Reshaping a nanobody interface with ClpS

The starting design is a nanobody that sits against a helical face of ClpS, the ATP-dependent Clp protease adapter protein from Clostridium acetobutylicum. All structures and changes in binding described here come from computation, not measurement.

The target sequence: MSLKTSFDENIKQKHKIEKPKMYKVILHNDDYTTMEFVIEILINVFNKVPANAVKITFDVHKNGIGIAGVYPYDIAATKINEVKKLAYKNGYPLKLTMGEV

The starting nanobody: EVQLLESGGGEVQPGGSLRLSCAASGFTFEDAPTSWYRQAPGKQREWVSTILDEDDIIYAESVKGRFTISRDNAKNTLYLQMSSLRAEDTAVYYCARIEFYRGEDGRVIVRLVWGQGTLVTVKP

Here is the predicted structure of the unmutated complex.
Amino acid sequence: MSLKTSFDENIKQKHKIEKPKMYKVILHNDDYTTMEFVIEILINVFNKVPANAVKITFDVHKNGIGIAGVYPYDIAATKINEVKKLAYKNGYPLKLTMGEV
Amino acid sequence: EVQLLESGGGEVQPGGSLRLSCAASGFTFEDAPTSWYRQAPGKQREWVSTILDEDDIIYAESVKGRFTISRDNAKNTLYLQMSSLRAEDTAVYYCARIEFYRGEDGRVIVRLVWGQGTLVTVKP
């Protein structure tokens, strides 16, 4: 998609007309966070259906990491922060990161 | 009421085989993911394998290629076929069902329902 504005196309195009960067939210395996908690956050925070939440959880266990979802930066950051609060409340060291897709 | 009963544990020599069974009542194994876990003395309970359905089976790396999870839906029984057993496989083995509840706030709560376990001892 191309977009032209009537205002300084080079500067405006450089600063305004870009497709939003998308970020994958990455769950990291650890020895302390329960499987139940990981499945819960996948359903409740990342809106996964139960079957997918279970599959992702065991992929994290098997591969060391798993993808919780793909979002624009602000949404990914908000979801990571929400999970960090839940993990802290429960005493879990669950690590989430994001990476540009 | 959901109940799980493991059996088939015992003593075995290194390199040997055992088949564990988990009989279910109060639900059918077709309806939910089911897992095997184990707990060695002095260690945390660790995940061994999960069957989501016949096409979707996952193993812990430490048992991959040696253990096979399966189920017999007609008998409502989950199995763990263990082979090439090693001393580090000595543990109490548990089957577990993953259960989903909706809490008062509308959020989903996940719980595991456990059996009482069956002891597997691999002699030194």

Residues are numbered sequentially along each chain, not by an antibody scheme. The binder's CDR3 loop lays Ile98, Phe100, Val108, Val110 and Leu112 over a hydrophobic patch formed by target Met35, Ile39, Ile43, Pro50 and Val54, and makes backbone hydrogen bonds to target Glu40 and Asn44. Nearby, binder Trp47, Thr50 and Ile58 gather around target Phe58, while binder Asp56 forms a salt bridge with target Lys55.

1. What does p.Arg107Thr do in CDR3? The prediction is essentially unchanged, so the starting design stays. The short, neutral threonine rests against target Asn44 as arginine does, although the pose shifts and binder Trp47 moves from target Phe58 and His61 to Met35. This position seems not to need a long, charged side chain.

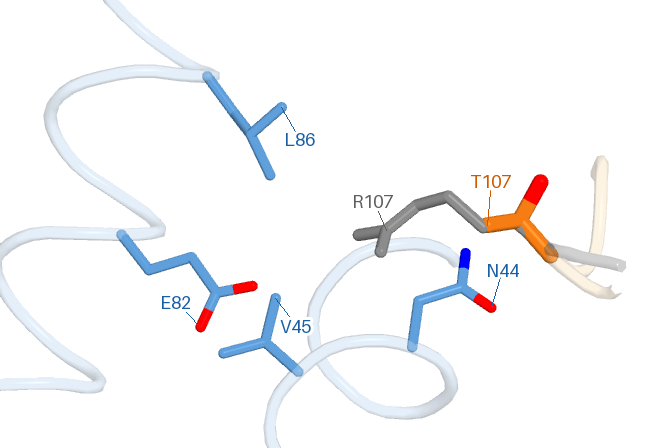
The p.Arg107Thr swap with target Asn44, Val45, Glu82 and Leu86; close-ups show old side chains in gray, new ones in orange and target residues in blue. Here and below, any dashes link polar atoms that lie close in one sampled model; the text goes by what most predictions agree on, which may be fewer bonds.

2. What if p.Arg107Ile comes with p.Val108Ile? This variant scores below the start and is set aside. Both isoleucines preserve the local contacts: position 107 meets target Asn44, and position 108 keeps target Ile43 and the backbone hydrogen bond to Asn44. Farther away, binder Trp47 leaves target Phe58 and binder Leu52 leaves target Val54, but variant 1 tolerates those losses, so the contacts offer no clear explanation.

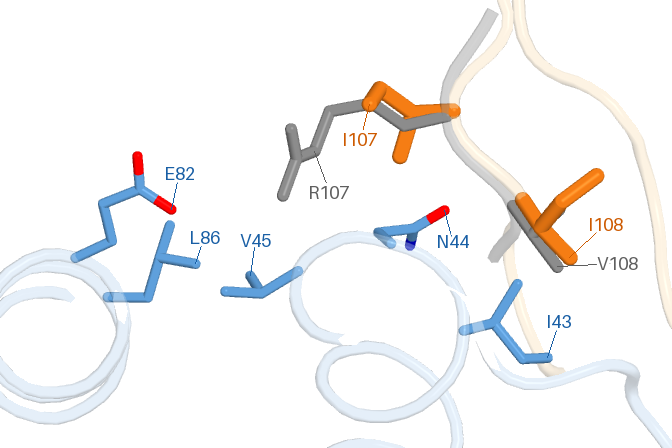
The p.Val108Ile and p.Arg107Ile swaps near target Ile43, Asn44 and Val45.

3. How does p.Tyr59Gln in CDR2 fare alongside p.Arg107Met, p.Val108His and p.Leu112Lys in CDR3? The variant comes out about level in silico and is not kept. Gln59 gives up a faint contact with target Lys62, Met107 stays against target Asn44, and His108 adds a hydrogen bond to that asparagine. Lys112 gains a salt bridge to target Glu36 but loses leucine's contact with target Met35. Polar gains may be offsetting lost hydrophobic contact.

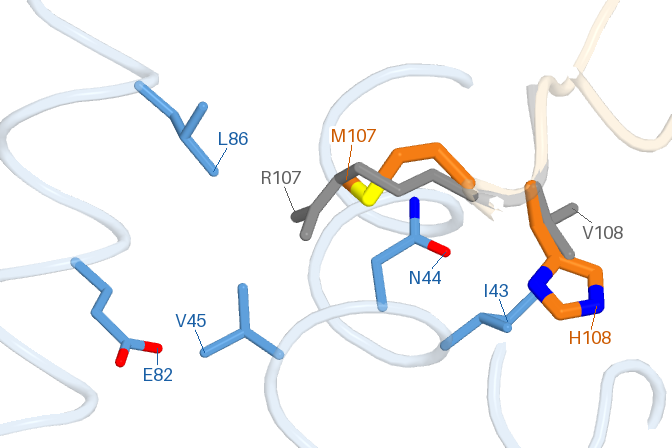
The p.Val108His and p.Arg107Met swaps near target Ile43, Asn44 and Val45.

4. What follows from p.Ser35Met, p.Tyr59Asn, p.Phe100Met and p.Val110His, spread over all three CDRs? The modelled interface deteriorates sharply, and the start is retained. No reliable placement of the binder emerges, so only the old contacts can guide us. Binder Ser35 and Tyr59 merely graze the target, whereas Phe100 covers target Ile43 and Pro50, and Val110 nestles among target Glu36, Ile39 and Glu40. Disturbing those two snug fits is a plausible cause, though no swap is isolated.

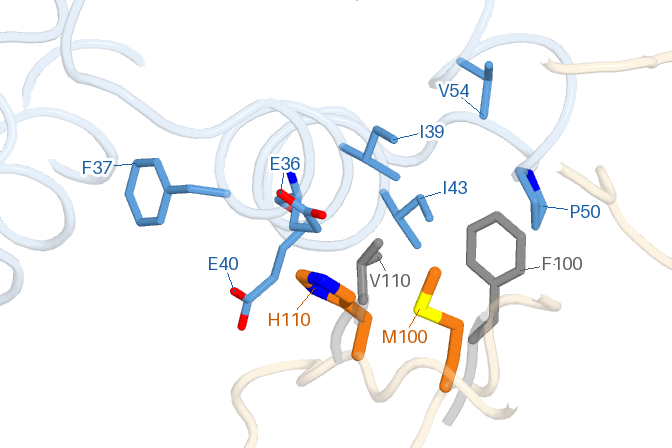
The p.Val110His and p.Phe100Met swaps with target Glu36, Ile39, Glu40, Ile43 and Pro50.

5. And p.Ala32Val in CDR1, paired with p.Arg107Thr? The pair comes out behind in the prediction and is dropped. Neither alanine nor valine at position 32 has a lasting contact with the target, and Thr107 now only brushes target Asn44. Since the threonine alone is neutral, suspicion falls on Val32 or the combination. The branched side chain might alter how CDR1 sits.

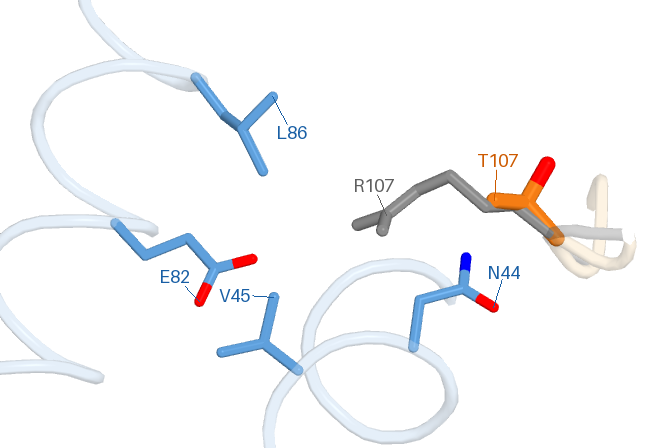
The p.Arg107Thr swap with target Asn44, Val45, Glu82 and Leu86.

6. Does p.Ile109His in CDR3 make a difference? Hardly any is predicted, and the start remains the best design so far. Histidine, like isoleucine, only skims target Glu40. A side chain so lightly engaged can apparently turn from hydrophobic to polar at little cost.

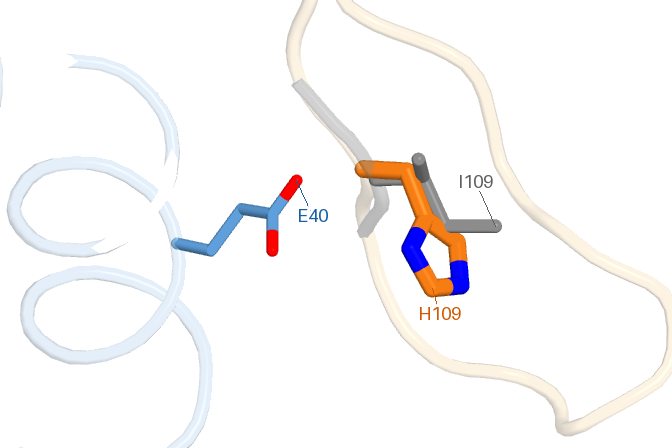
The p.Ile109His swap beside target Glu40.

7. What about p.Glu99Asp, also in CDR3? It outperforms the start in silico and becomes the best design so far. The contacts do not explain this: neither acid engages the target steadily, and binder Ile58 even loses its contact with target Phe58. Aspartate keeps the charge on a shorter side chain, which might help the loop position its neighbours, Ile98 and Phe100.

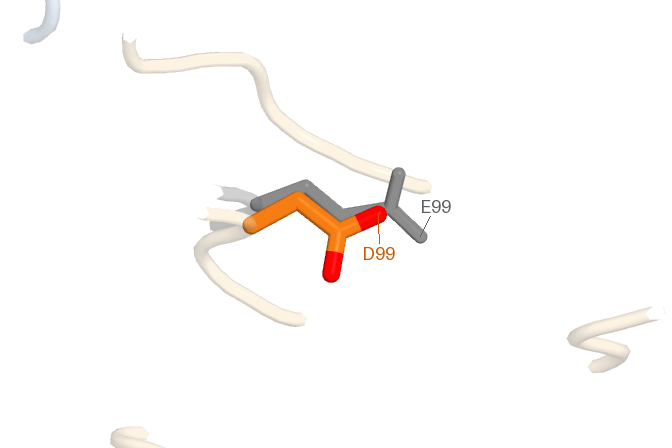
The p.Glu99Asp swap, with no target residue near enough to be drawn.

8. With Asp99 carried forward, what does p.Val110Lys do? It is predicted to destabilize the complex severely, so valine stays. Valine fits against target Glu36, Ile39 and Glu40, with a backbone hydrogen bond to Glu40; with lysine, the binder has no dependable docked arrangement. Two glutamates may look inviting to a positive charge, but their carbon stems and Ile39 probably form a seat for something compact and nonpolar.

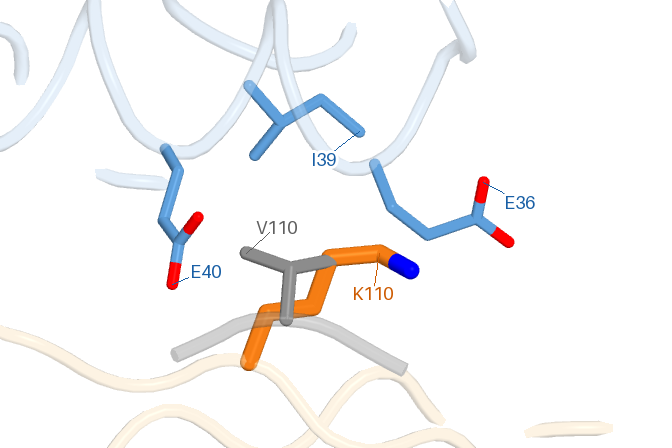
The p.Val110Lys swap among target Glu36, Ile39 and Glu40.

9. How does the design take p.Leu52Trp in CDR2 with p.Val108Leu, p.Val110Trp and p.Leu112Asn? It scores far below the best design so far, and the swaps are discarded. Beforehand, binder Leu52 lies against target Ala51, Val54 and Lys55, while the three CDR3 residues follow the target helix from Met35 to Asn44. Afterwards, the placement is too uncertain to read. The tryptophans may be too bulky and asparagine too polar, and once again a large loss accompanies replacement of Val110.

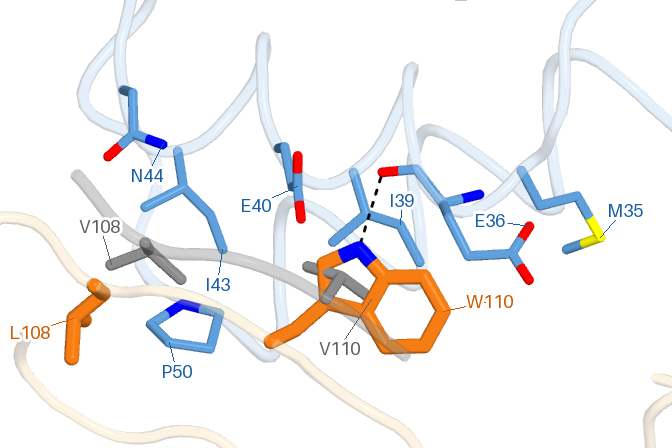
The p.Val110Trp and p.Val108Leu swaps with target Glu36, Ile39, Glu40, Ile43 and Asn44.

10. Where do p.Thr50Leu in CDR2 and p.Arg107Ser lead? The variant underperforms by a wide margin in silico and is left behind. Thr50 lies against target Phe58, but Leu50 only grazes target Met35, and Ser107 scarcely reaches target Asn44. The pose shifts, taking binder Trp47 off target Phe58 and His61, and new hydrogen bonds elsewhere evidently do not compensate. The larger leucine may fit poorly beside the target's aromatic ring, although serine could share the blame.

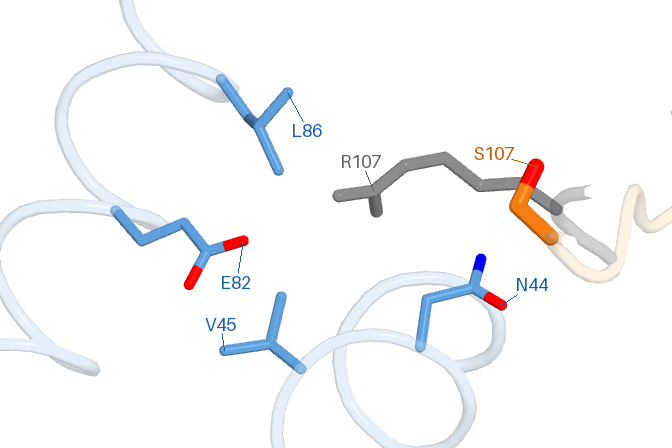
The p.Arg107Ser swap with target Asn44, Val45, Glu82 and Leu86.

11. What happens when CDR3 takes p.Phe100Met, p.Val108Arg, p.Ile109Tyr and p.Leu112Trp together? The modelled interface deteriorates greatly, and none is kept. Met100 loses target Pro50 and retains only a trace of contact with Ile43. Arg108 keeps the backbone hydrogen bond to target Asn44 but also lets go of Ile43, and Trp112 loses target Met35. Tyr109 does settle against target Glu40, yet uncovering so much of the hydrophobic patch probably outweighs that gain.

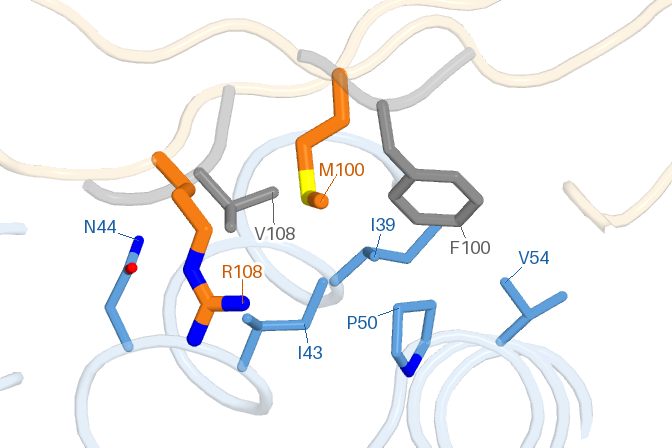
The p.Val108Arg and p.Phe100Met swaps with target Ile39, Ile43, Asn44, Pro50 and Val54.

12. What of p.Pro33Ile in CDR1 and p.Glu54Asp in CDR2, joined by p.Arg107Thr and p.Val108Ile? Together they are predicted to stabilize the complex, and all four enter the best design so far. The contact partners stay the same: Ile33 meets target Val54, Thr107 meets target Asn44, and Ile108 holds target Ile43 and the backbone bond to Asn44. Binder position 54 has no steady partner with either acid. The isoleucines may fill space against hydrophobic residues more fully, but Ile108 also appears in the poorer variant 2, so the credit belongs to the set.

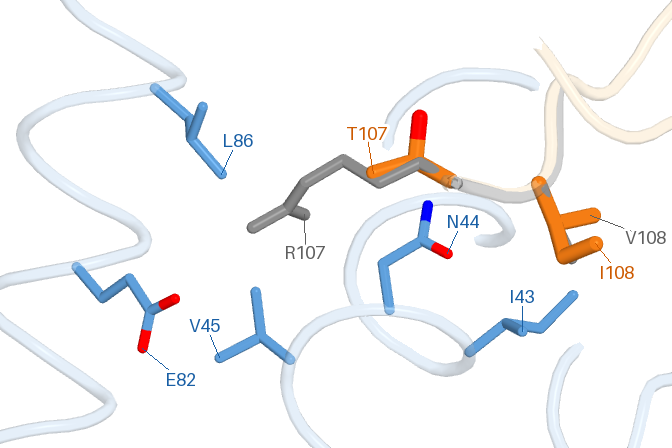
The p.Val108Ile and p.Arg107Thr swaps near target Ile43, Asn44 and Val45.

13. On this new background, how does p.Ile109Arg fare? It roughly ties in the prediction and is not adopted. Arginine turns a glancing contact with target Glu40 into a salt bridge, while binder Leu112 loses target Met35 and binder Ile58 trades target Lys55 for Lys62. These changes may cancel, and a salt bridge often earns little because both charges must shed some water to form it.

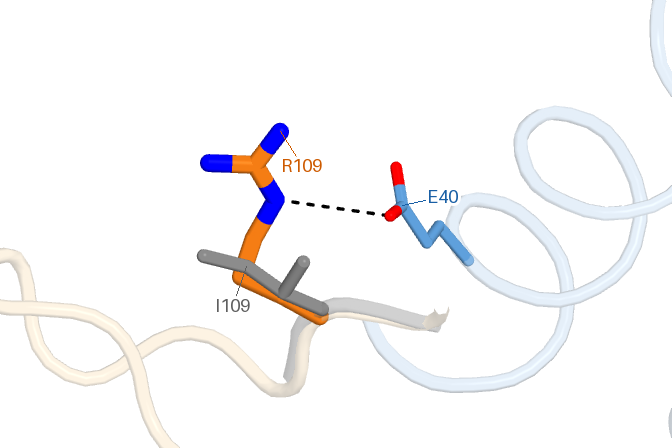
The p.Ile109Arg swap beside target Glu40.

14. What if p.Ile58Leu in CDR2 accompanies p.Ile109Arg? The pair comes out slightly ahead in the prediction, and both swaps are kept. Leu58 maintains isoleucine's contact with target Lys55 and also reaches target Phe58, while Arg109 lies along target Glu40 and forms the salt bridge. Because arginine alone is neutral, the small gain seems to come from leucine's different branching, either by itself or in concert with Arg109.

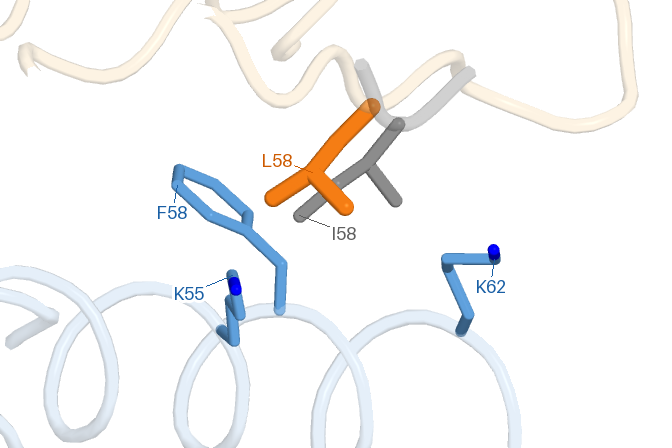
The p.Ile58Leu swap with target Lys55, Phe58 and Lys62.

Variant 14 is the best design overall and scores far above the start, with a confidently predicted interface. It carries p.Pro33Ile, p.Glu54Asp, p.Ile58Leu, p.Glu99Asp, p.Arg107Thr, p.Val108Ile and p.Ile109Arg.

Its sequence: EVQLLESGGGEVQPGGSLRLSCAASGFTFEDAITSWYRQAPGKQREWVSTILDDDDILYAESVKGRFTISRDNAKNTLYLQMSSLRAEDTAVYYCARIDFYRGEDGTIRVRLVWGQGTLVTVKP

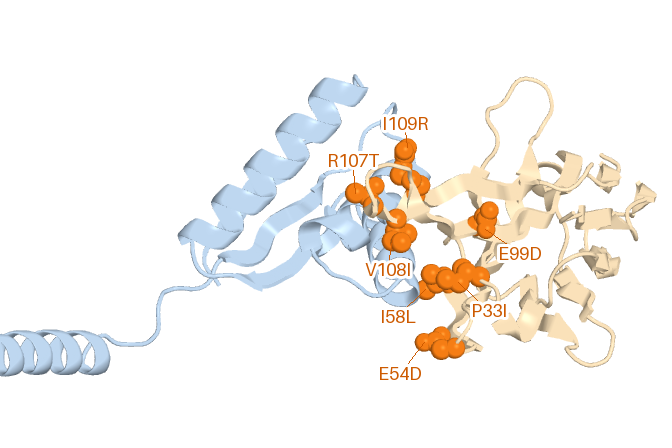
The whole final complex, with the target in pale blue, the binder in pale orange and side chains that differ from the start as orange spheres.

So what does ClpS want from a binder? The predictions favor a hydrophobic CDR3 face: Phe100 over target Ile43 and Pro50, a branched residue such as Ile108 beside target Ile43, compact Val110 against target Ile39, and Leu112 at target Met35, with the backbone hydrogen bonds to target Glu40 and Asn44 intact. Binder positions 107 and 109 are more forgiving, and threonine and arginine suit them. Aspartate is favored over glutamate at binder position 99, despite having no steady partner.

Across the rest of the site, the favored design places aliphatic Ile33, Leu52 and Ile98 around target Val54, Trp47 and Leu58 against target Phe58, and acidic Asp54 and Asp56 beside target Lys55. The clearest thing to avoid is lysine at binder position 110. Evidence from combined swaps also warns against large rings there, leucine at binder position 50, and changes that uncover target Ile43. In these models, an added salt bridge brings no clear gain when hydrophobic contact is lost along the way.